Interviewer: The target is a lipase from Actinomycetes, with this sequence: MTIKRGHPHRFAITARDVSFLLDRLTGRHPAWRNAGLIDQSRIAMAGHSIGGSAAVAAMATDPRIRAGIDMDGGVFSPVPAGGLGGRPFMLLGAQESRPGQTGTGEASWDPNWQRLDGWKRWITLDDSNHFTFTDWPTMSDQLGLPPLSPLPGARSVDLTRRYVGAFFDQHLKGVPQPLLDGPSPEAPEVRFHHP

The starting nanobody, numbered sequentially along its chain, is: QVQLVETGGGLVQAGGSLRLSCVASGGTSSIILMGWFRQAPGKERDFVAGIFRGDGFTYYQDSVKGRFTISRDNAKNTVYLQMNSLKPEDTAVYYCKAQSAGGFTGSDEGVVWGRGTLVTVSS

Folding the sequences together gives this model.
């Protein structure tokens, strides 16, 4: 099943909904009795497909969100010309989501990459496709169905967890992560782009 | 209204150091994020360093990491940029930026810029 980007039937949480939730969880009179367990210094947003667009949109309007990841999603609320306040952002894409290959409009990655004004990475996974960033390839492999991509589901989950985890460790916890600085022999599928 | 005033710019030789200050005034309790940006002649404004007002967490552009340090003094509503090991390519007008979250729903009107302070690094 294919999910289109930029849907007219959008049911995903909007940027205003994210800010509303943060207001209700971090204000003087929080709506949740255990809101005191929330570490307000460690709020980041990552999303796949249209959820990646939501991460950009939420960061654009809410400085409480400290870092973001877009996993193979068009940016349908483009990064503002003034950027994201220098906050870190990572584009993590399928094989075809390379510089010059994500379309020609404002939702494509090339113009949005130029507007990202802080620490940024554009990383793609060889032998992957849009569905690589879901559980679908792993479930398909476990059921014995034809592979959804040349990259095995278990491998794609491992790589995604490693790079997303490294991103959060570096940008929310301040722990340097050499994995994000360039290619690794242990992850030859991961390609860094510098457009 | 929040107002930002930068000081500390000047002329310095390569390898030298400068410390910039940004004093915020007005409704400063709503500020969540402050940062330094710079604009070299003929170039777009580039991010340099940022700091969160609440917990003091800092983040940097790769080109300045290890050489520049952003810090704060909340009692004085001031953010500093300590610039060490300066290079000619650090020559720019340095701007302070403050950013607040909006009210009940998100808002972009909480962004304020200072007027800038010139840093010139001679070879």

Designer: All structures and outcomes here come from computed predictions, with no measured affinities behind them.

Interviewer: The first round changes the binder's CDR3 with A101Y. What happens?

Designer: Predicted binding is stronger, and this variant becomes the current lead. Alanine touches only the target's P63. Tyrosine keeps that contact, extends across S19, D23, D62 and R64, and hydrogen bonds to D23 and R64. The likely benefit is that its ring covers surface a methyl group cannot reach, while its hydroxyl suits the charged residues there.

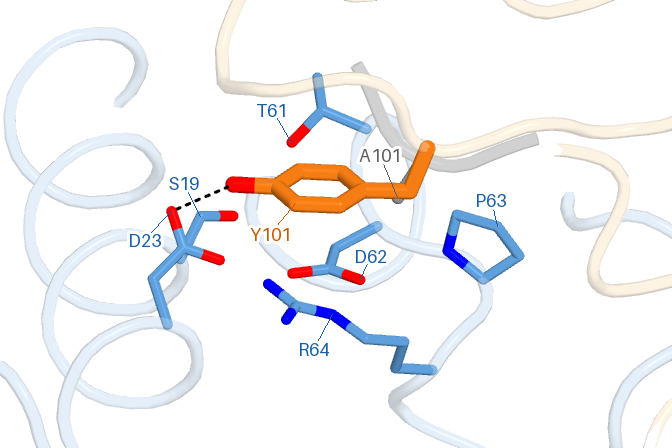
A101Y is shown with the old side chain in gray, the new one in orange, and target residues S19, D23, D62, P63 and R64 in blue. The close-ups each come from a single predicted structure, whose polar contacts are dashed; some don't hold up in repeat predictions, and the text doesn't count them.

Interviewer: What about F52Y, in CDR2?

Designer: It is expected to help, and it joins Y101 in the current lead. Phenylalanine lies against the target's R66 and R87. Tyrosine keeps R66, leaves R87 and forms a hydrogen bond to the backbone of P63.

Elsewhere, the binder's Q99 gains a hydrogen bond to the target's A60 backbone, while binder residues Y101 and F104 lose contact with target residues P63 and R16, respectively. The new backbone bonds plausibly outweigh those losses.

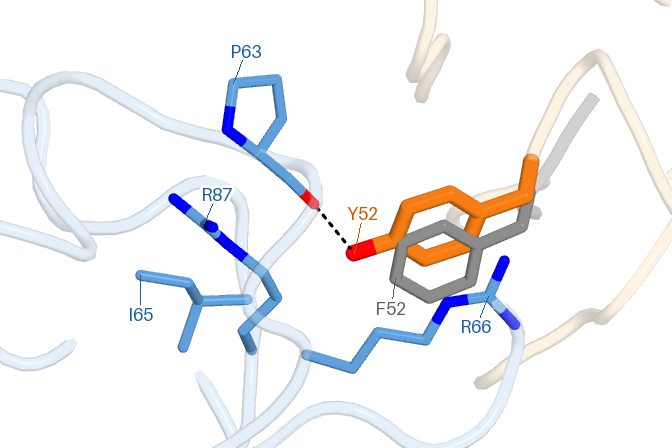
F52Y is shown with target residues P63, I65, R66 and R87.

Interviewer: How does L33Y fare in CDR1?

Designer: Predicted binding is weaker, so L33 stays. Leucine rests on the target's P63, whereas tyrosine lies against G85 and hydrogen bonds to its backbone.

Other contacts shift too. The binder's Y59 trades its bond to the target's G85 for one to the R66 backbone and picks up P88. Binder F37 loses target G85, and binder Y101 loses its bond to target D23. The larger ring seems to make its new bond at the expense of the existing arrangement.

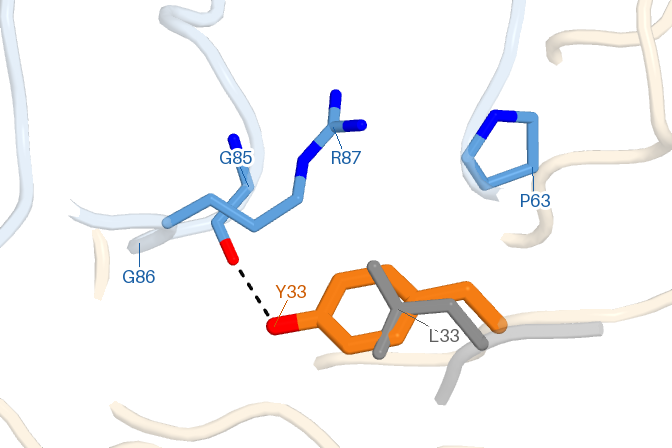
L33Y appears beside target residues P63, G85, G86 and R87.

Interviewer: Back in CDR3, what does Q99A do?

Designer: It is expected to hurt badly, and the lead keeps Q99. Glutamine hydrogen bonds to the target's A60 backbone and sits against P63. With alanine, no reliable bound arrangement emerges, so there are no new contacts to interpret. A methyl group has neither the reach nor the amide for that bond, which may explain the loss.

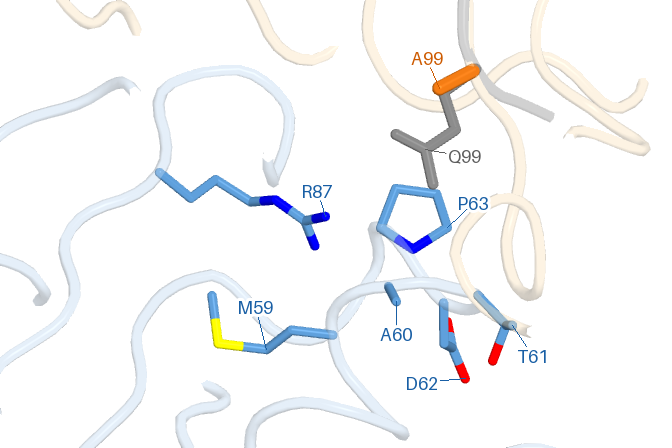
Q99A is laid onto the earlier design's pose, with target residues M59, A60, T61, D62, P63 and R87.

Interviewer: And Y59E, in CDR2?

Designer: Predicted binding is far weaker, so the change is dropped. Tyrosine donates a hydrogen bond to the target's G85 backbone and lies along G86 and R87. The glutamate variant cannot be placed on the target with confidence. An acid near an arginine might look attractive, but glutamate cannot donate that bond, and it probably replaces a flat ring poorly against this glycine-rich loop.

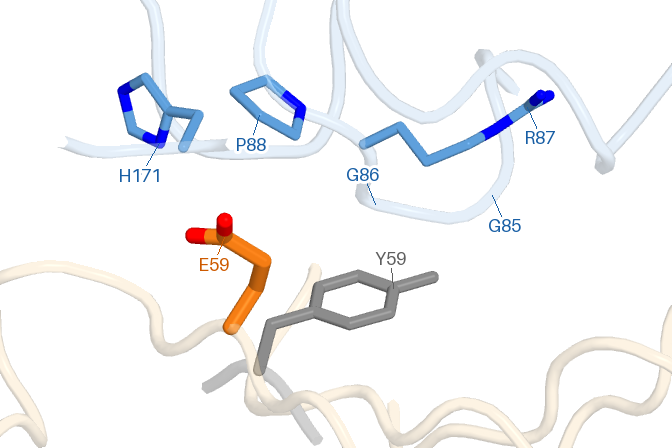
Y59E is drawn with target residues G85, G86, R87, P88 and H171.

Interviewer: What comes of D108Y, in CDR3?

Designer: This change is expected to hurt, and it is set aside. Aspartate has no consistent contact with the target, while tyrosine settles against the target's T61. The contacts do not explain why that comes out worse.

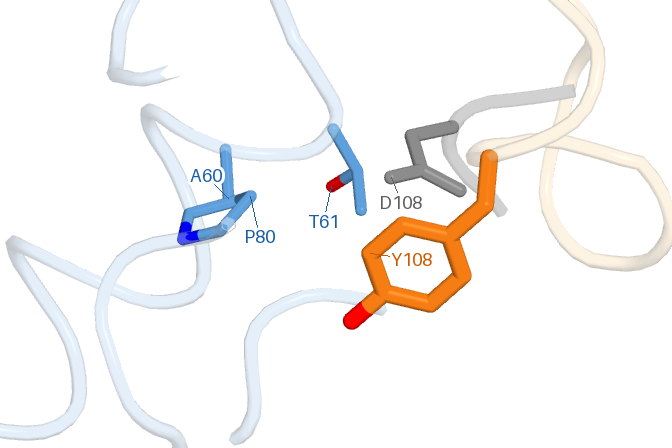
D108Y is shown near target residues A60, T61 and P80.

Interviewer: And D108I at the same position?

Designer: Predicted binding is much weaker, so D108 remains. Isoleucine only grazes the target's T61 and P80, and the binder's Y101 regains contact with target P63. Neither accounts for such a drop. Since both replacements are more hydrophobic, aspartate may suit an exposed position or support the shape of CDR3, though that is conjecture.

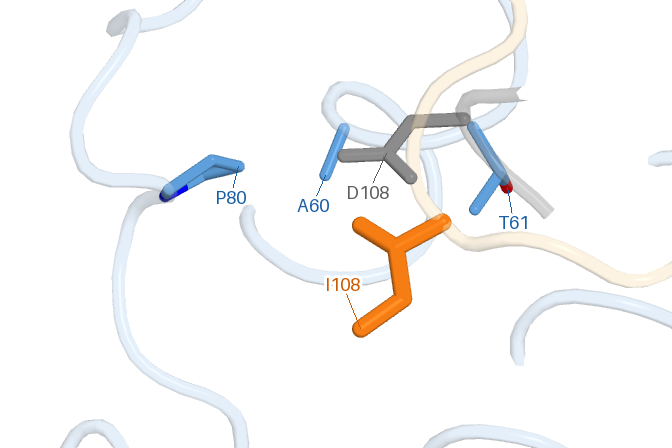
D108I is shown near target residues A60, T61 and P80.

Interviewer: What is the result of Y101G, in CDR3?

Designer: Weaker predicted binding, and the lead is unchanged. Glycine just brushes the target's T61 and P63. The tyrosine's contacts with S19, D23, D62 and R64 disappear, including the hydrogen bonds. This fits the idea from the first round that the position needs a side chain long enough to span that patch.

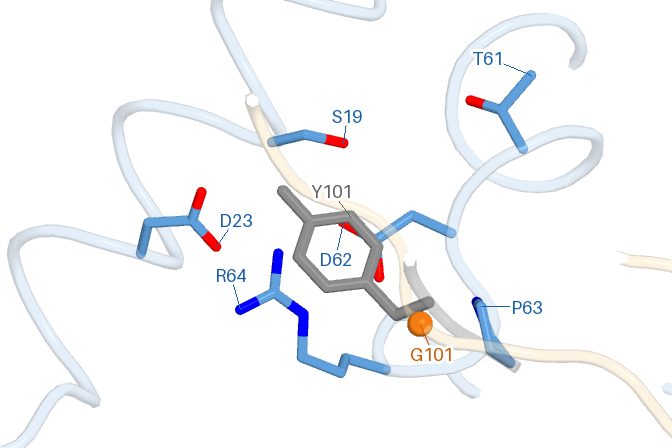
Y101G appears with target residues S19, D23, T61, D62, P63 and R64.

Interviewer: How does Y101F compare with the current lead?

Designer: It is also expected to hurt, so tyrosine stays. Phenylalanine still meets the target's S19, D62 and R64 and adds T61, but it loses D23 and the hydrogen bond to R64. The two side chains differ only by a hydroxyl, which suggests that this polar tip contributes something beyond the ring's bulk.

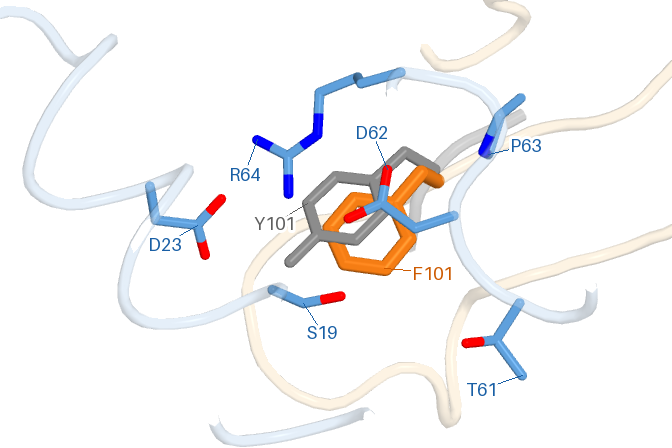
Y101F is drawn among target residues S19, D23, T61, D62, P63 and R64.

Interviewer: And Y101D?

Designer: Predicted binding is far weaker, and Y101 is retained. No dependable complex is predicted for this variant. Aspartate removes the ring and would bring a negative charge toward the target's acidic D23 and D62. Repulsion could explain why it fares worse than glycine, despite the target's R64 nearby.

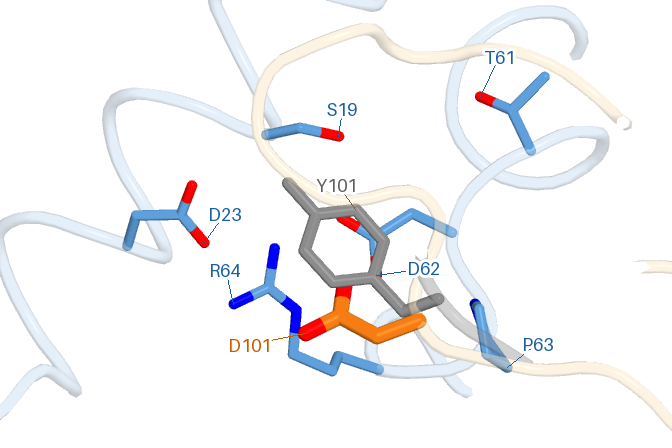
Y101D is shown with target residues S19, D23, T61, D62, P63 and R64.

Interviewer: Returning to CDR2, what does Y52W do?

Designer: Tryptophan is expected to hurt, so the lead keeps Y52. Like tyrosine, it hydrogen bonds to the target's P63 backbone and touches R66, and it also reaches R87. Binder Y101 regains target P63, but binder Q99 loses its bond to the target's A60 backbone. That bond is also absent with phenylalanine at 52, so tyrosine may have the size and geometry that let both backbone bonds form together.

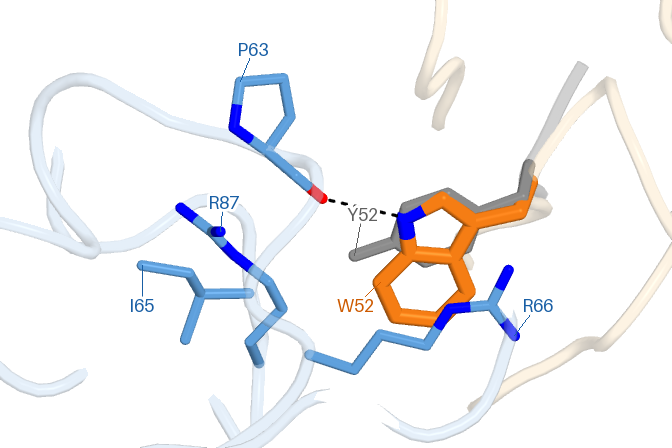
Y52W appears beside target residues P63, I65, R66 and R87.

Interviewer: What about F57N, also in CDR2?

Designer: Predicted binding is much weaker, and F57 stays. Phenylalanine makes only glancing contact with the target's R66 and H171, and asparagine is similarly marginal against S41 and R66. The clearer difference lies at the target's G85, which loses its contact with binder F37 and its hydrogen bond from binder Y59. The ring at 57 may therefore help position other binder residues while touching little itself.

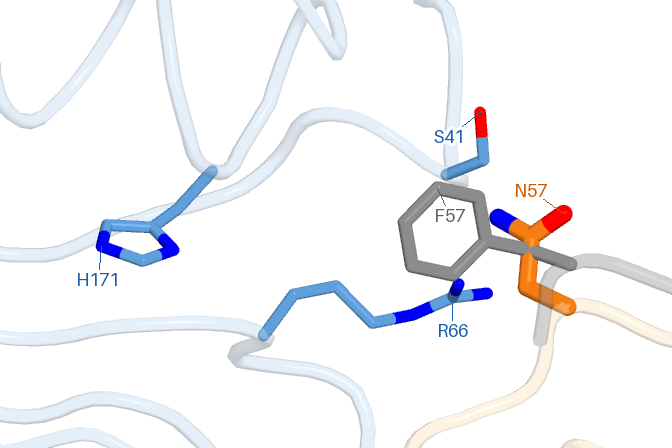
F57N is drawn with target residues S41, R66 and H171.

Interviewer: How does K97R, at the base of CDR3, turn out?

Designer: It is expected to help, and the current lead now carries it along with Y52 and Y101. Lysine only skims the target's G82 and G85, whereas arginine sits firmly against G85. The binder's Y101 also recovers its contact with target P63. Both side chains are positive and no salt bridge appears, so the gain probably comes from shape, with arginine's flat guanidinium group fitting against the exposed glycine backbone.

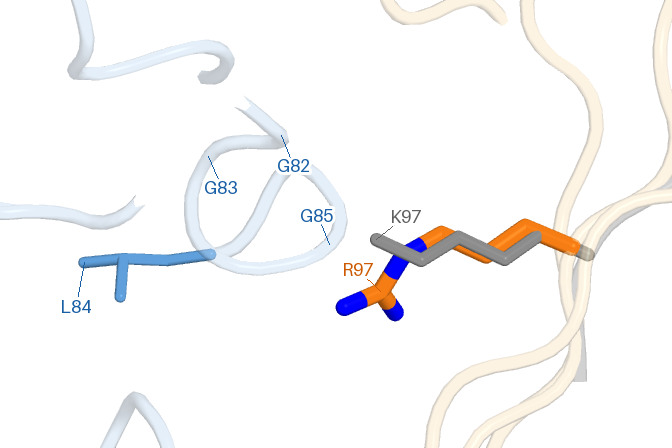
K97R is shown with target residues G82, G83, L84 and G85.

Interviewer: From that lead, what does L33F do in CDR1?

Designer: It is expected to hurt severely and is not kept. In this lead, leucine contacts the target's P63 and R87. With phenylalanine, the prediction fails to settle on a trustworthy binding mode. Taken with L33Y, this suggests that an aromatic ring fits poorly in this space.

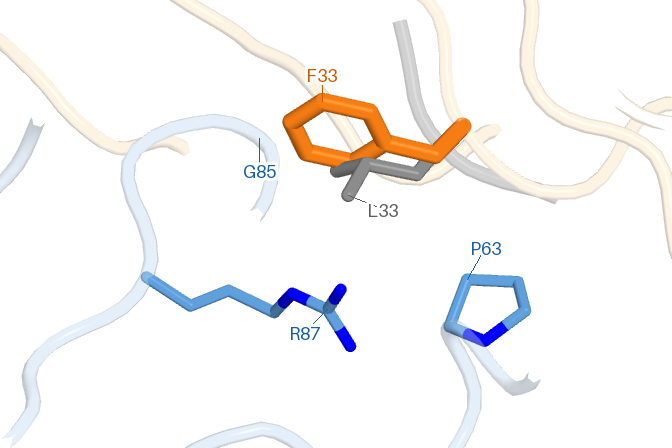
L33F appears with target residues P63, G85 and R87.

Interviewer: And L33I?

Designer: Predicted binding is far weaker here too, so leucine remains. Isoleucine keeps the target's P63 but loses R87, and the binder's Y52 no longer nestles against target P63. Isoleucine is the same size as leucine but branches closer to the backbone, so the position appears sensitive to shape as well as bulk.

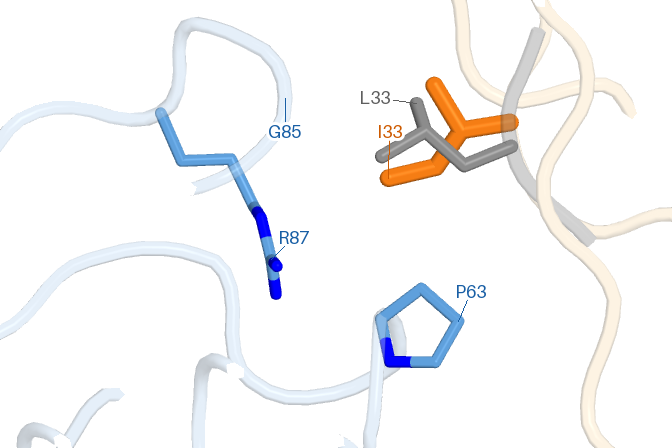
L33I is drawn beside target residues P63, G85 and R87.

Interviewer: What happens with F104I, in CDR3?

Designer: Predicted binding is about the same, and the lead keeps F104. Phenylalanine lies against R16 and F20 on a target helix, and its backbone hydrogen bonds to the target's D23. Isoleucine retains only F20. Hydrophobic contact with that residue may be enough here, with the other interactions adding little.

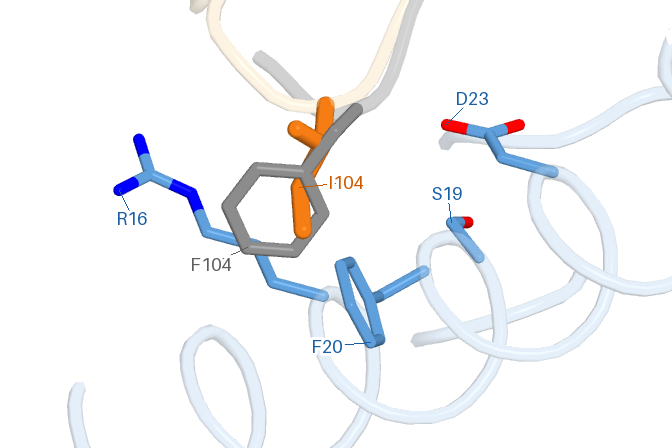
F104I is shown with target residues R16, S19, F20 and D23.

Interviewer: And F104L?

Designer: It is expected neither to help nor to hurt appreciably, so F104 stays. Leucine touches the target's R16, S19 and F20, without the backbone bond to D23. All three side chains are hydrophobic and reach F20, which may be why they perform alike.

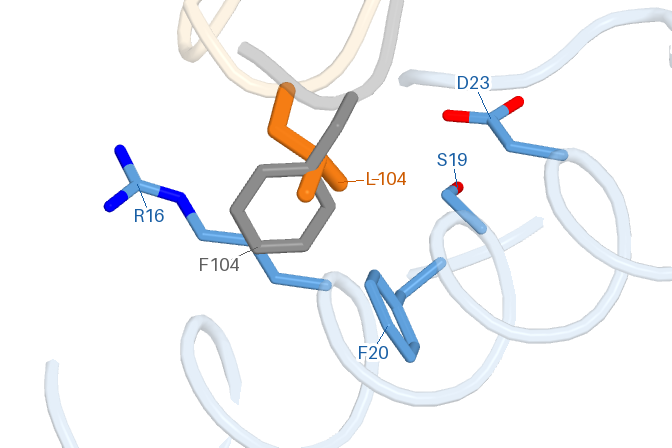
F104L appears with target residues R16, S19, F20 and D23.

Interviewer: Which design is best overall?

Designer: The one carrying A101Y, F52Y and K97R. Its predicted binding is far stronger than that of the starting nanobody, and its interface is modelled with confidence. Its sequence is: QVQLVETGGGLVQAGGSLRLSCVASGGTSSIILMGWFRQAPGKERDFVAGIYRGDGFTYYQDSVKGRFTISRDNAKNTVYLQMNSLKPEDTAVYYCRAQSYGGFTGSDEGVVWGRGTLVTVSS

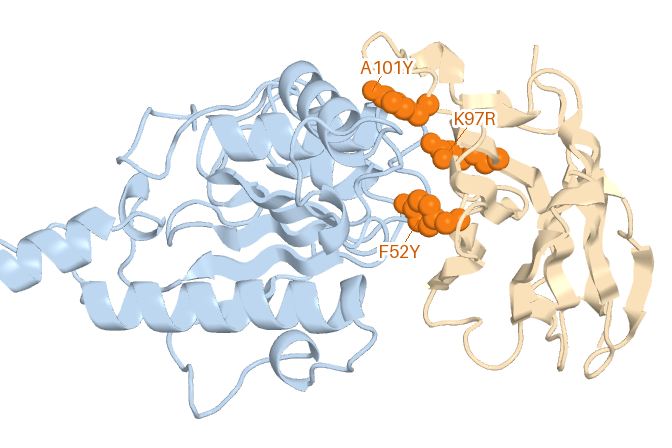
The whole final complex is shown with the target in pale blue, the binder in pale orange, and side chains that differ from the start as orange spheres.

Interviewer: What does this target want from a binder?

Designer: The predictions favor side chains that lie against the target's loops around P63 and G85 and hydrogen bond to exposed backbone. Around the target's P63, the binder supplies hydrophobic I32 and L33, a tyrosine at 52 to bond with that proline's backbone, and a glutamine at 99 to reach target A60. Binder D55 adds a salt bridge to target R66.

At the target's G85, the favored binder residues are tyrosine at 59 and arginine at 97, alongside framework F37 and F47. The roles of binder I32, F37, F47 and D55 rest on modelled contacts alone, since no round changes them.

Toward the target's helix, the predictions favor tyrosine at binder position 101, with its ring for coverage and its hydroxyl for polar partners such as target D23 and R64. Binder position 104 is more tolerant, accepting phenylalanine, isoleucine or leucine against target F20.

In the binder, the predictions argue against aromatic rings or isoleucine at 33, tryptophan at 52, acids at 59 or 101, and very small residues at 99 or 101. They also favor keeping F57 and D108, where the replacements tried are expected to hurt even though the original residues make little or no contact with the target.